Side-chain substitutions in a nanobody against a Rhodoferax protein

The target is a nucleotidyltransferase domain-containing protein from Rhodoferax.

Target sequence: MKYGLPDHTVNQICAVLAQYPQVERAVLYGSRAKGNFKPGSDIDLTLHGLDLTQKLCNSIAEALDDLLLPYSIDLSVFAKLHHPELEAHIQRVGMVFFERDGRDL

Starting nanobody, numbered sequentially along the chain: QVQLVESGGGLVQAGGSLRLSCAASGFTYRPLYSAWYRQAPGKEREWVAAIGYRNGAAKYADSVKGRFTISRDNAKNTVYLQMNSLKPEDTAVYYCYVESLLHYWGQGTQVTVSA

Here is the predicted structure of the unmutated complex.
Amino acid sequence: MKYGLPDHTVNQICAVLAQYPQVERAVLYGSRAKGNFKPGSDIDLTLHGLDLTQKLCNSIAEALDDLLLPYSIDLSVFAKLHHPELEAHIQRVGMVFFERDGRDL
Amino acid sequence: QVQLVESGGGLVQAGGSLRLSCAASGFTYRPLYSAWYRQAPGKEREWVAAIGYRNGAAKYADSVKGRFTISRDNAKNTVYLQMNSLKPEDTAVYYCYVESLLHYWGQGTQVTVSA
Repeated sequence: MKYGLPDHTVNQICAVLAQYPQVERAVLYGSRAKGNFKPGSDIDLTLHGLDLTQKLCNSIAEALDDLLLPYSIDLSVFAKLHHPELEAHIQRVGMVFFERDGRDL
Repeated sequence: QVQLVESGGGLVQAGGSLRLSCAASGFTYRPLYSAWYRQAPGKEREWVAAIGYRNGAAKYADSVKGRFTISRDNAKNTVYLQMNSLKPEDTAVYYCYVESLLHYWGQGTQVTVSA
């Protein structure tokens, strides 16, 4: 169990994210990062990567939807977020959900 | 605590060159990429160039392609912007940007290009 999610669920989400080399990191926030989630709480993820676009983010969201998980996944591109309150929240409780290896030979 | 320190700004005549530096420290999470932005008086902050840390790939705004070069020295945790063939339109405050867990900004360095 991680973030109140079965390990299998976390692994499925990460496997989708890994298929997109533009995704360098996914940061979890919201109730699952705070630890005050309910069983049906959303999975709030924001993506980091120099080459990420909103169009690509939408494609990733569709791929995550295709997993047919019993969760709503809220997906965004962090570089396009300009919400000081959300940034402060992420600073306090944000957790790295997925991180691509920093080496690419 | 994350710190970004820009340097290398100044006054230069059109056609001249400057090299900006941004020294970075204090990251808990590995930085993913750096960028330079600039803001002229009365204008919105605009993206200039970016460099990815994983593969060193560089990207440029159309207005600076062929004149500016972004580079990084991993050992010094420093990102550079070499600005050649400067124009009065390049006059702005230049900001270093690093993305890691959050957006991180430097305080800016003034570049002034006189006709």

None of these binders has been made or assayed, so every structure and every effect on binding is a prediction.

The first design combines L32E in CDR1 with S100G in CDR3 and is predicted to bind far more weakly than its parent, the starting nanobody. In the parent, Leu32 lies against target Glu24, Arg25 and His48, and the backbone of Ser100 hydrogen-bonds to the same arginine and histidine. The variant has no reliable bound pose. A carboxylate near target Glu24 may be unfavorable, but this design cannot separate the two substitutions. Both are discarded.

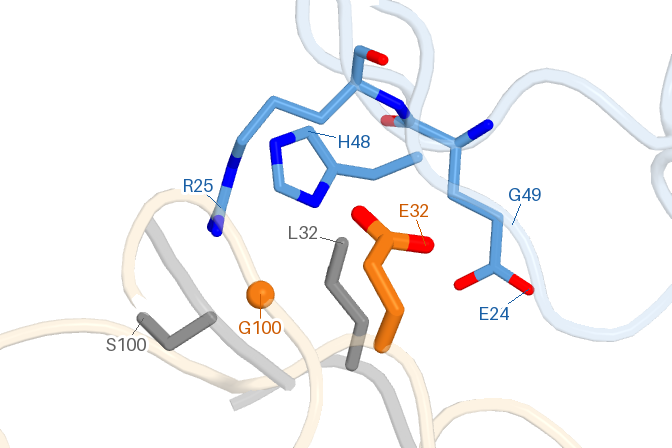
L32E and S100G laid onto the parent's pose near target Glu24, Arg25, His48 and Gly49, with old side chains in gray, new ones in orange and target residues in blue. In every panel, a dashed line is a polar contact in that particular model; a bond that most other predictions lack is treated as absent in the text.

Pairing A57R in CDR2 with L101F in CDR3 is predicted to strengthen binding. Ala57 only grazes target Leu50, whereas the long, positive arginine forms a salt bridge with target Asp51. Phe101 keeps the leucine's contacts with target Val27 and Ile90 and extends to Gly94 and Val96, covering more of a nonpolar patch. Either substitution could account for the gain, and this design becomes the parent.

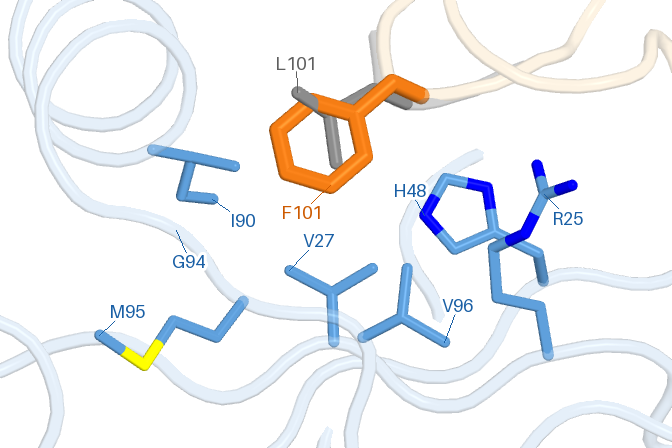
L101F among target Arg25, Val27, His48, Ile90, Gly94, Met95 and Val96.

With S100G alone, predicted binding is essentially unchanged. The hydrogen bonds to target Arg25 and His48 come from the binder's backbone, so glycine makes them as serine does. This points to L32E as the likelier cause of the earlier loss, although the parent has changed since then. Ser100 is retained.

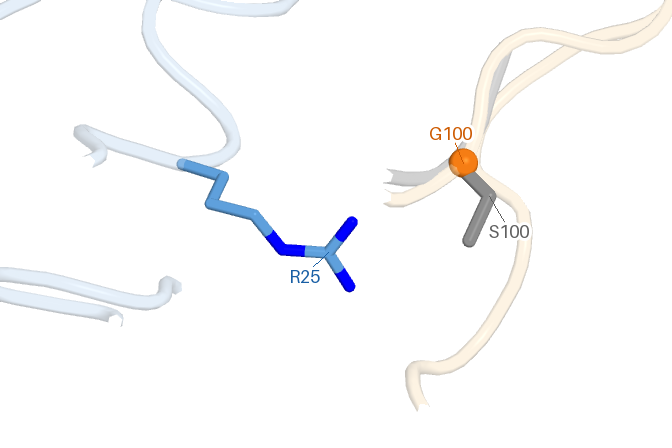
S100G beside target Arg25.

The CDR2 substitution R54Y is predicted to weaken binding. Arg54 hydrogen-bonds to the backbone of target Pro21 and rests against target Arg100, despite their like charges. Tyrosine gives up these contacts and lies against target Asp101. The lost hydrogen bond, or the loss of a positive charge near the target's acidic residues, may outweigh any relief from repulsion. The parent keeps Arg54.

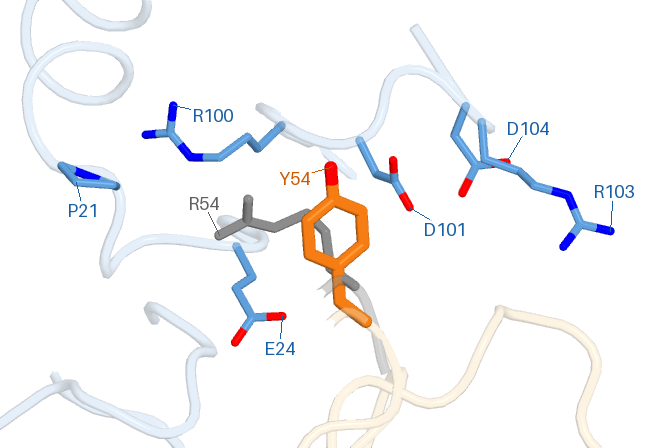
R54Y with target Pro21, Glu24, Arg100, Asp101, Arg103 and Asp104.

I51P, also in CDR2, is predicted to impair binding severely. Ile51 makes only a glancing contact with target Leu50 and proline makes no consistent contact, but the neighboring interface rearranges. Binder Tyr33 loses target Gly49 and binder Ala50 loses target Leu50, while binder Tyr53 picks up target Glu24 and Leu50. Proline lacks an amide hydrogen and restricts the backbone, so it probably distorts the strand leading into the loop. It is not kept.

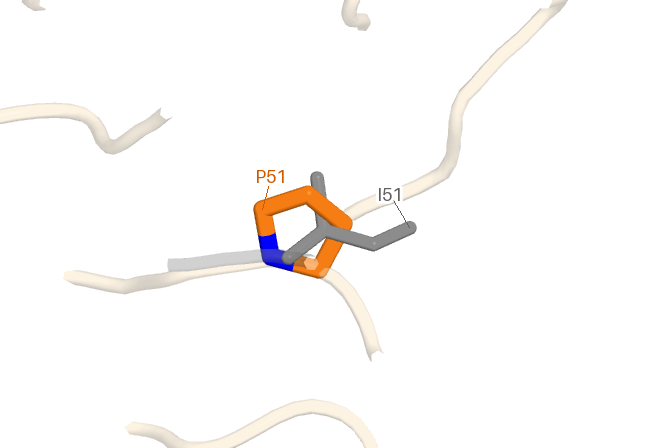
I51P, with the old binder laid onto the new pose and no target residue close enough to be drawn.

The design carrying L32I in CDR1 is predicted to bind more tightly. Isoleucine preserves the packing against target Glu24, Arg25 and His48 and also reaches Gly49. Elsewhere, binder Ala50 loses touch with target Leu50, and binder Phe101 with target Val96. The two isomers are similarly nonpolar, so the benefit probably comes from shape, with branching nearer the backbone fitting this surface better. This design is the new parent.

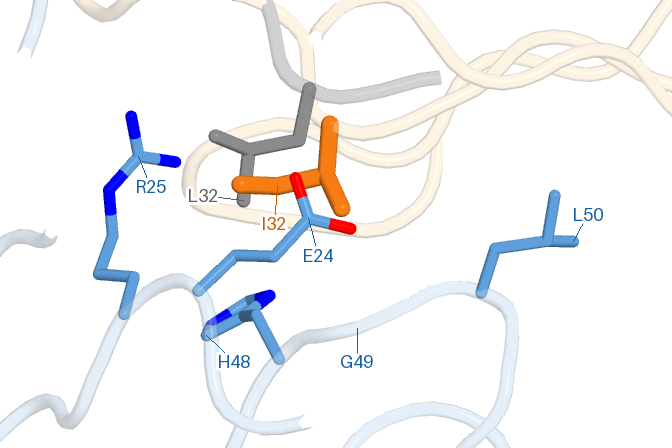
L32I against target Glu24, Arg25, His48, Gly49 and Leu50.

R30L in CDR1 leaves predicted binding about the same. Both residues hydrogen-bond through their backbone to target Arg25 and touch target Leu105. Leucine gives up a salt bridge with target Glu99 but also removes a positive charge from the vicinity of target Arg25, and these effects may cancel. Arg30 stays.

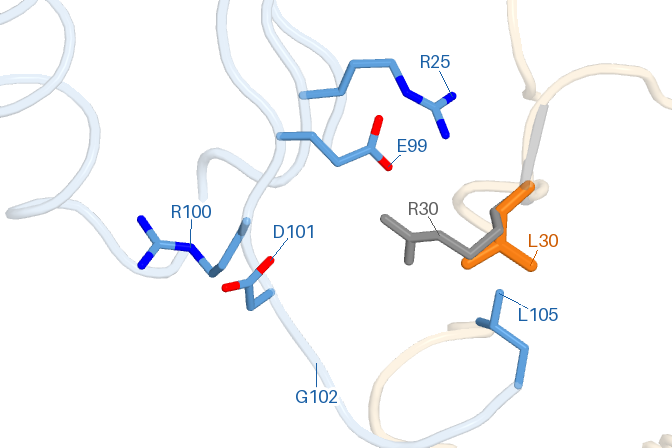
R30L near target Arg25, Glu99, Arg100, Asp101, Gly102 and Leu105.

When F101Q is introduced into CDR3, predicted binding is reduced. The phenyl ring covers target Val27, Ile90 and Gly94, and glutamine trades that packing for a hydrogen bond to the backbone of Ile90. The backbone of neighboring binder Ser100 also loses its bond to target Arg25. A polar amide seems a poor replacement for a ring on this nonpolar patch, and Phe101 is retained.

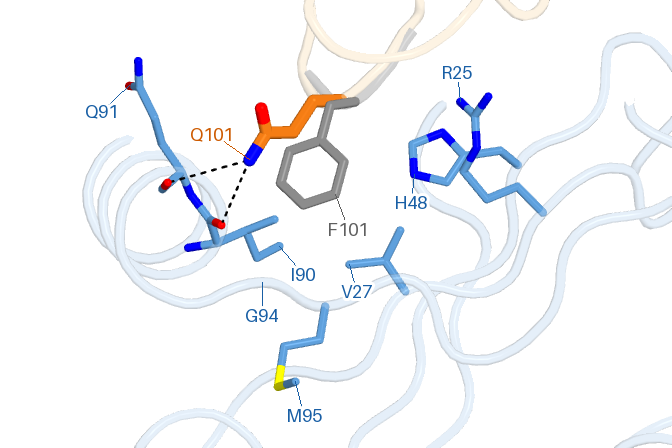
F101Q among target Arg25, Val27, His48, Ile90, Gln91, Gly94 and Met95.

Together, Y29H in CDR1 and H103S in CDR3 have little effect on predicted binding. Tyr29 rests on target Val96, while histidine only brushes Val96 and Arg25. Binder His103 hydrogen-bonds to the backbone of target Phe78 and Leu81 and lies against Phe78, Ala79 and Glu87; serine keeps only the packing on Phe78. Meanwhile, binder Phe101 regains target Val96 and forms a backbone hydrogen bond to target His48. These gains may compensate, or the lost contacts may be worth little. The parent is unchanged.

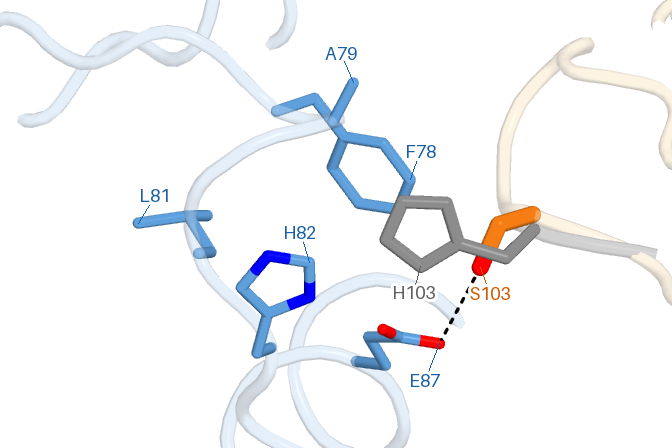
H103S beside target Phe78, Ala79, Leu81, His82 and Glu87.

The combination of Y33R in CDR1 and L102M in CDR3 is predicted to impair binding. Tyr33 lies over target Gly49 and Leu50, and arginine still touches Leu50 but meets Gly49 through a hydrogen bond to its backbone. Methionine contacts the same target residues as Leu102: Phe78, Glu87, Ile90 and Gln91. Binder Phe101 regains target Val96, but binder Lys59 loses target Leu50, and binder His103 loses target Ala79 and its hydrogen bond to target Phe78. Packing thus loosens near both substitutions, so neither can be singled out, and neither is kept.

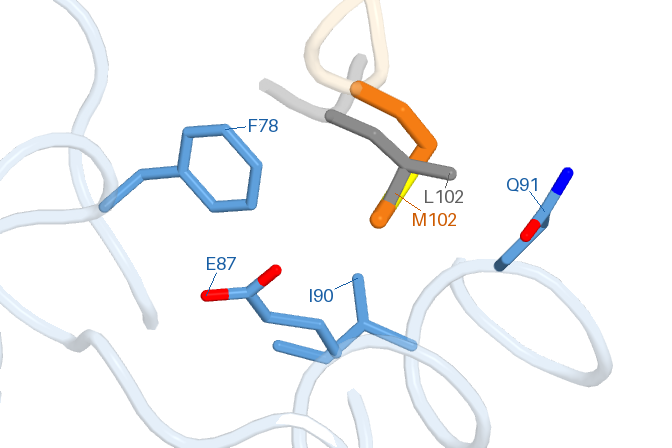
L102M against target Phe78, Glu87, Ile90 and Gln91.

A design with R57M in CDR2 is predicted to bind more weakly. Methionine is long and flexible like arginine but uncharged, so the salt bridge with target Asp51 gives way to faint contact with Leu50 and Asp51. This suggests that the charge matters and that A57R contributed to the earlier paired gain. Arg57 is retained.

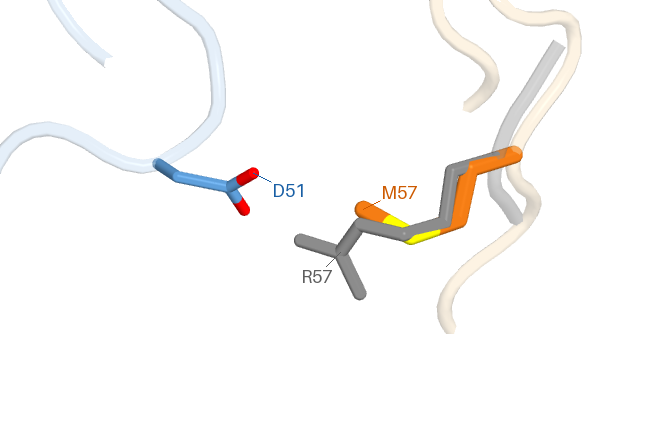
R57M next to target Asp51.

E99D in the binder's CDR3 is predicted to improve binding. Aspartate, like glutamate, hydrogen-bonds to target His48 and packs against His48 and Phe78. Binder Phe101 recovers target Val96, while the backbone of binder Ser100 loses its bond to target His48. These contacts do not clearly explain the gain, though a shorter side chain may hold the same hydrogen bond with less loss of flexibility. The design becomes the parent.

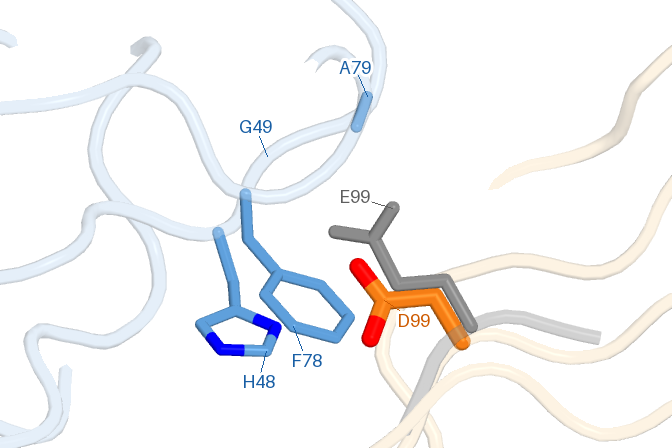
E99D with target His48, Gly49, Phe78 and Ala79.

For Y29H on its own, predicted binding is about equal to the parent's. As before, the packing of tyrosine on target Val96 is replaced by marginal contact with Val96 and Arg25. The larger ring therefore appears to contribute little over histidine. Tyr29 remains in the parent.

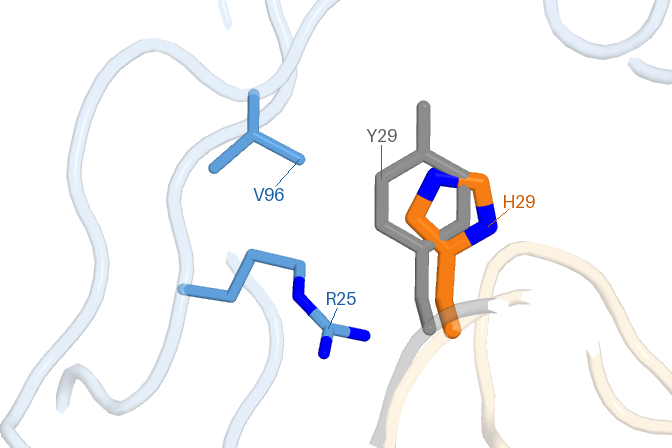
Y29H near target Arg25 and Val96.

Combining Y29H with G52Q in CDR2 also leaves predicted binding essentially unchanged. His29 again only skims target Arg25 and Val96. Where Gly52 scarcely meets target Leu50, glutamine hydrogen-bonds to target Glu24, and binder Arg54 comes to rest against that glutamate. Since Y29H alone is neutral, the new bond seems to add little, perhaps because it replaces bonds to water. Neither substitution is carried forward.

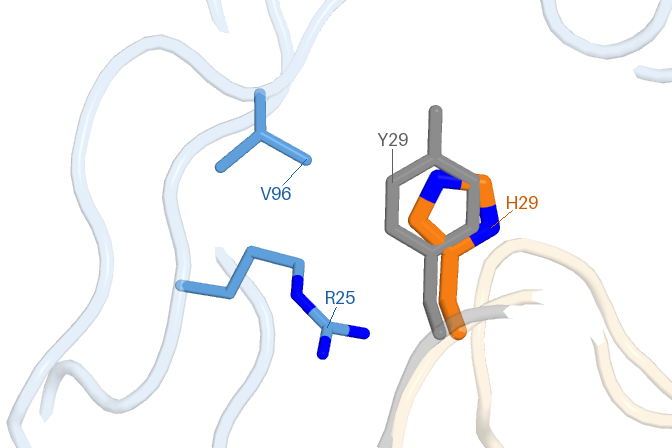
Y29H, from the design that also carries G52Q, near target Arg25 and Val96.

N55I in CDR2 makes no appreciable difference to predicted binding. Neither asparagine nor isoleucine keeps a consistent contact with the target, so the added nonpolar surface presumably has nothing to bury itself against. Asn55 stays.

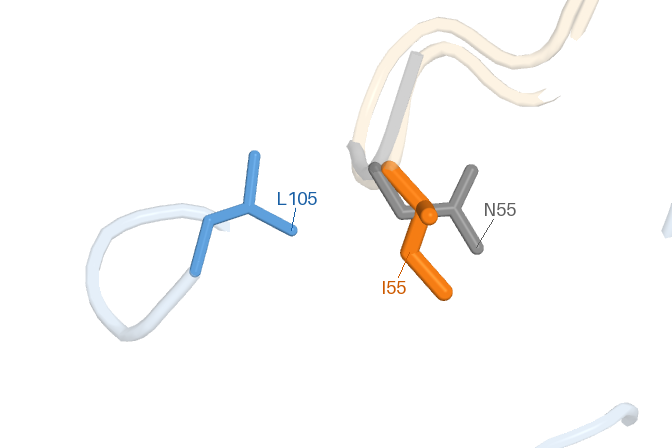
N55I with target Leu105.

The CDR1 pair Y29P and Y33S is predicted to weaken binding. Proline packs against target Arg25 in place of Val96, and serine is too small to reproduce the cover that Tyr33 gives target Gly49 and Leu50. Binder Asp99 also loses target Phe78. New contacts appear, including a salt bridge from binder Arg30 to target Asp104 and a backbone hydrogen bond between binder Tyr53 and target Leu105, but they evidently do not compensate. The missing ring at position 33 or a proline-stiffened loop could be responsible. Both substitutions are dropped.

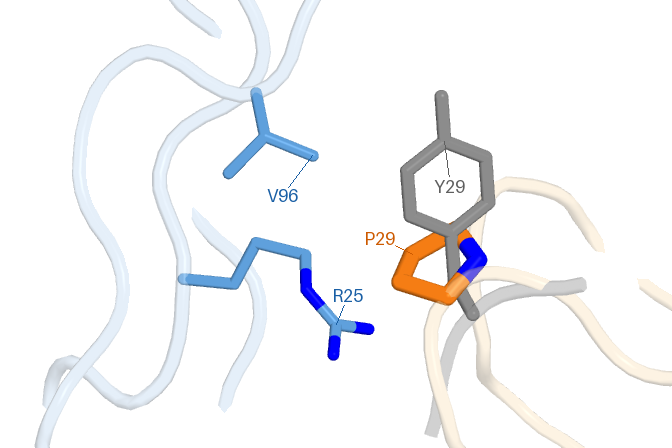
Y29P beside target Arg25 and Val96.

With L102S in CDR3, predicted binding is reduced. Leu102 lies along a target helix against Glu87, Ile90 and Gln91, whereas serine reaches only Gln91. The rest of the loop is affected too: binder Asp99 loses target Phe78, binder Phe101 loses target Ile90, and binder His103 exchanges its hydrogen bond to the backbone of target Leu81 for one to Glu87. The bulk of leucine probably helps seat the whole loop, and it is retained.

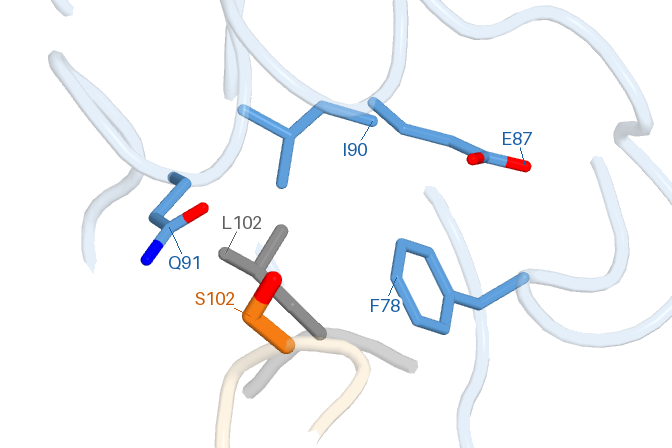
L102S against target Phe78, Glu87, Ile90 and Gln91.

A design combining Y29V in CDR1 with D99G in CDR3 is predicted to bind much more weakly. Valine loses the tyrosine's contact with target Val96 and only grazes Arg25. Glycine abolishes the hydrogen bond to target His48 and the packing on His48 and Phe78, and the backbone of binder Ser100 switches from target Arg25 to His48. Because position 29 tolerates histidine, D99G is the likelier cause, but neither substitution is examined alone. The parent stands.

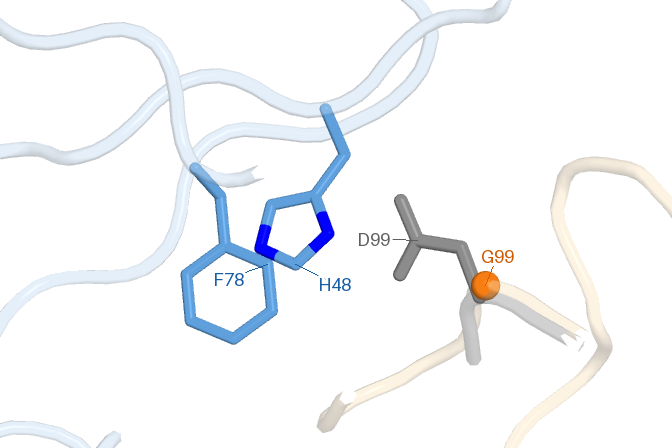
D99G beside target His48 and Phe78.

The best design carries L32I, A57R, E99D and L101F. It has a confidently modelled interface and is predicted to bind far more tightly than the starting nanobody.

Final sequence: QVQLVESGGGLVQAGGSLRLSCAASGFTYRPIYSAWYRQAPGKEREWVAAIGYRNGRAKYADSVKGRFTISRDNAKNTVYLQMNSLKPEDTAVYYCYVDSFLHYWGQGTQVTVSA

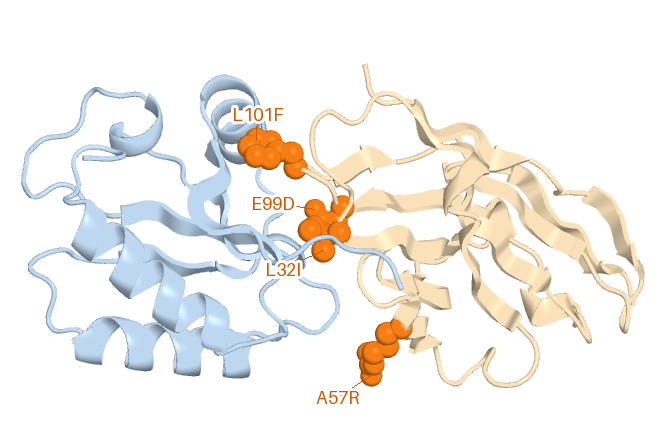
The final complex, with the target in pale blue, the binder in pale orange and the side chains that differ from the start as orange spheres.

Against this target, the predictions favor nonpolar bulk in CDR3, with an aromatic ring at binder position 101 over target Val27, Ile90, Gly94 and Val96, and leucine at 102 along the adjoining helix. They favor aspartate at binder position 99 to hydrogen-bond with target His48. In CDR1, isoleucine at 32 suits the surface formed by target Glu24, Arg25, His48 and Gly49. Tyr33 is best left over target Gly49 and Leu50, although it is only ever replaced alongside another substitution. In CDR2, positive charges are favored: Arg57 joins Lys59 in pairing with target Asp51, and Arg54 forms a salt bridge with target Glu24 in the final model.

Binder positions 30 and 100, which bond to target Arg25 through their backbone, tolerate the replacements tried, as do positions 52, 55 and 103 and histidine at 29. The predictions disfavor polar side chains at 101 and 102, uncharged replacements for Arg54 or Arg57, and proline at 51. On the less direct evidence of paired substitutions, they also disfavor glutamate at 32 and glycine at 99.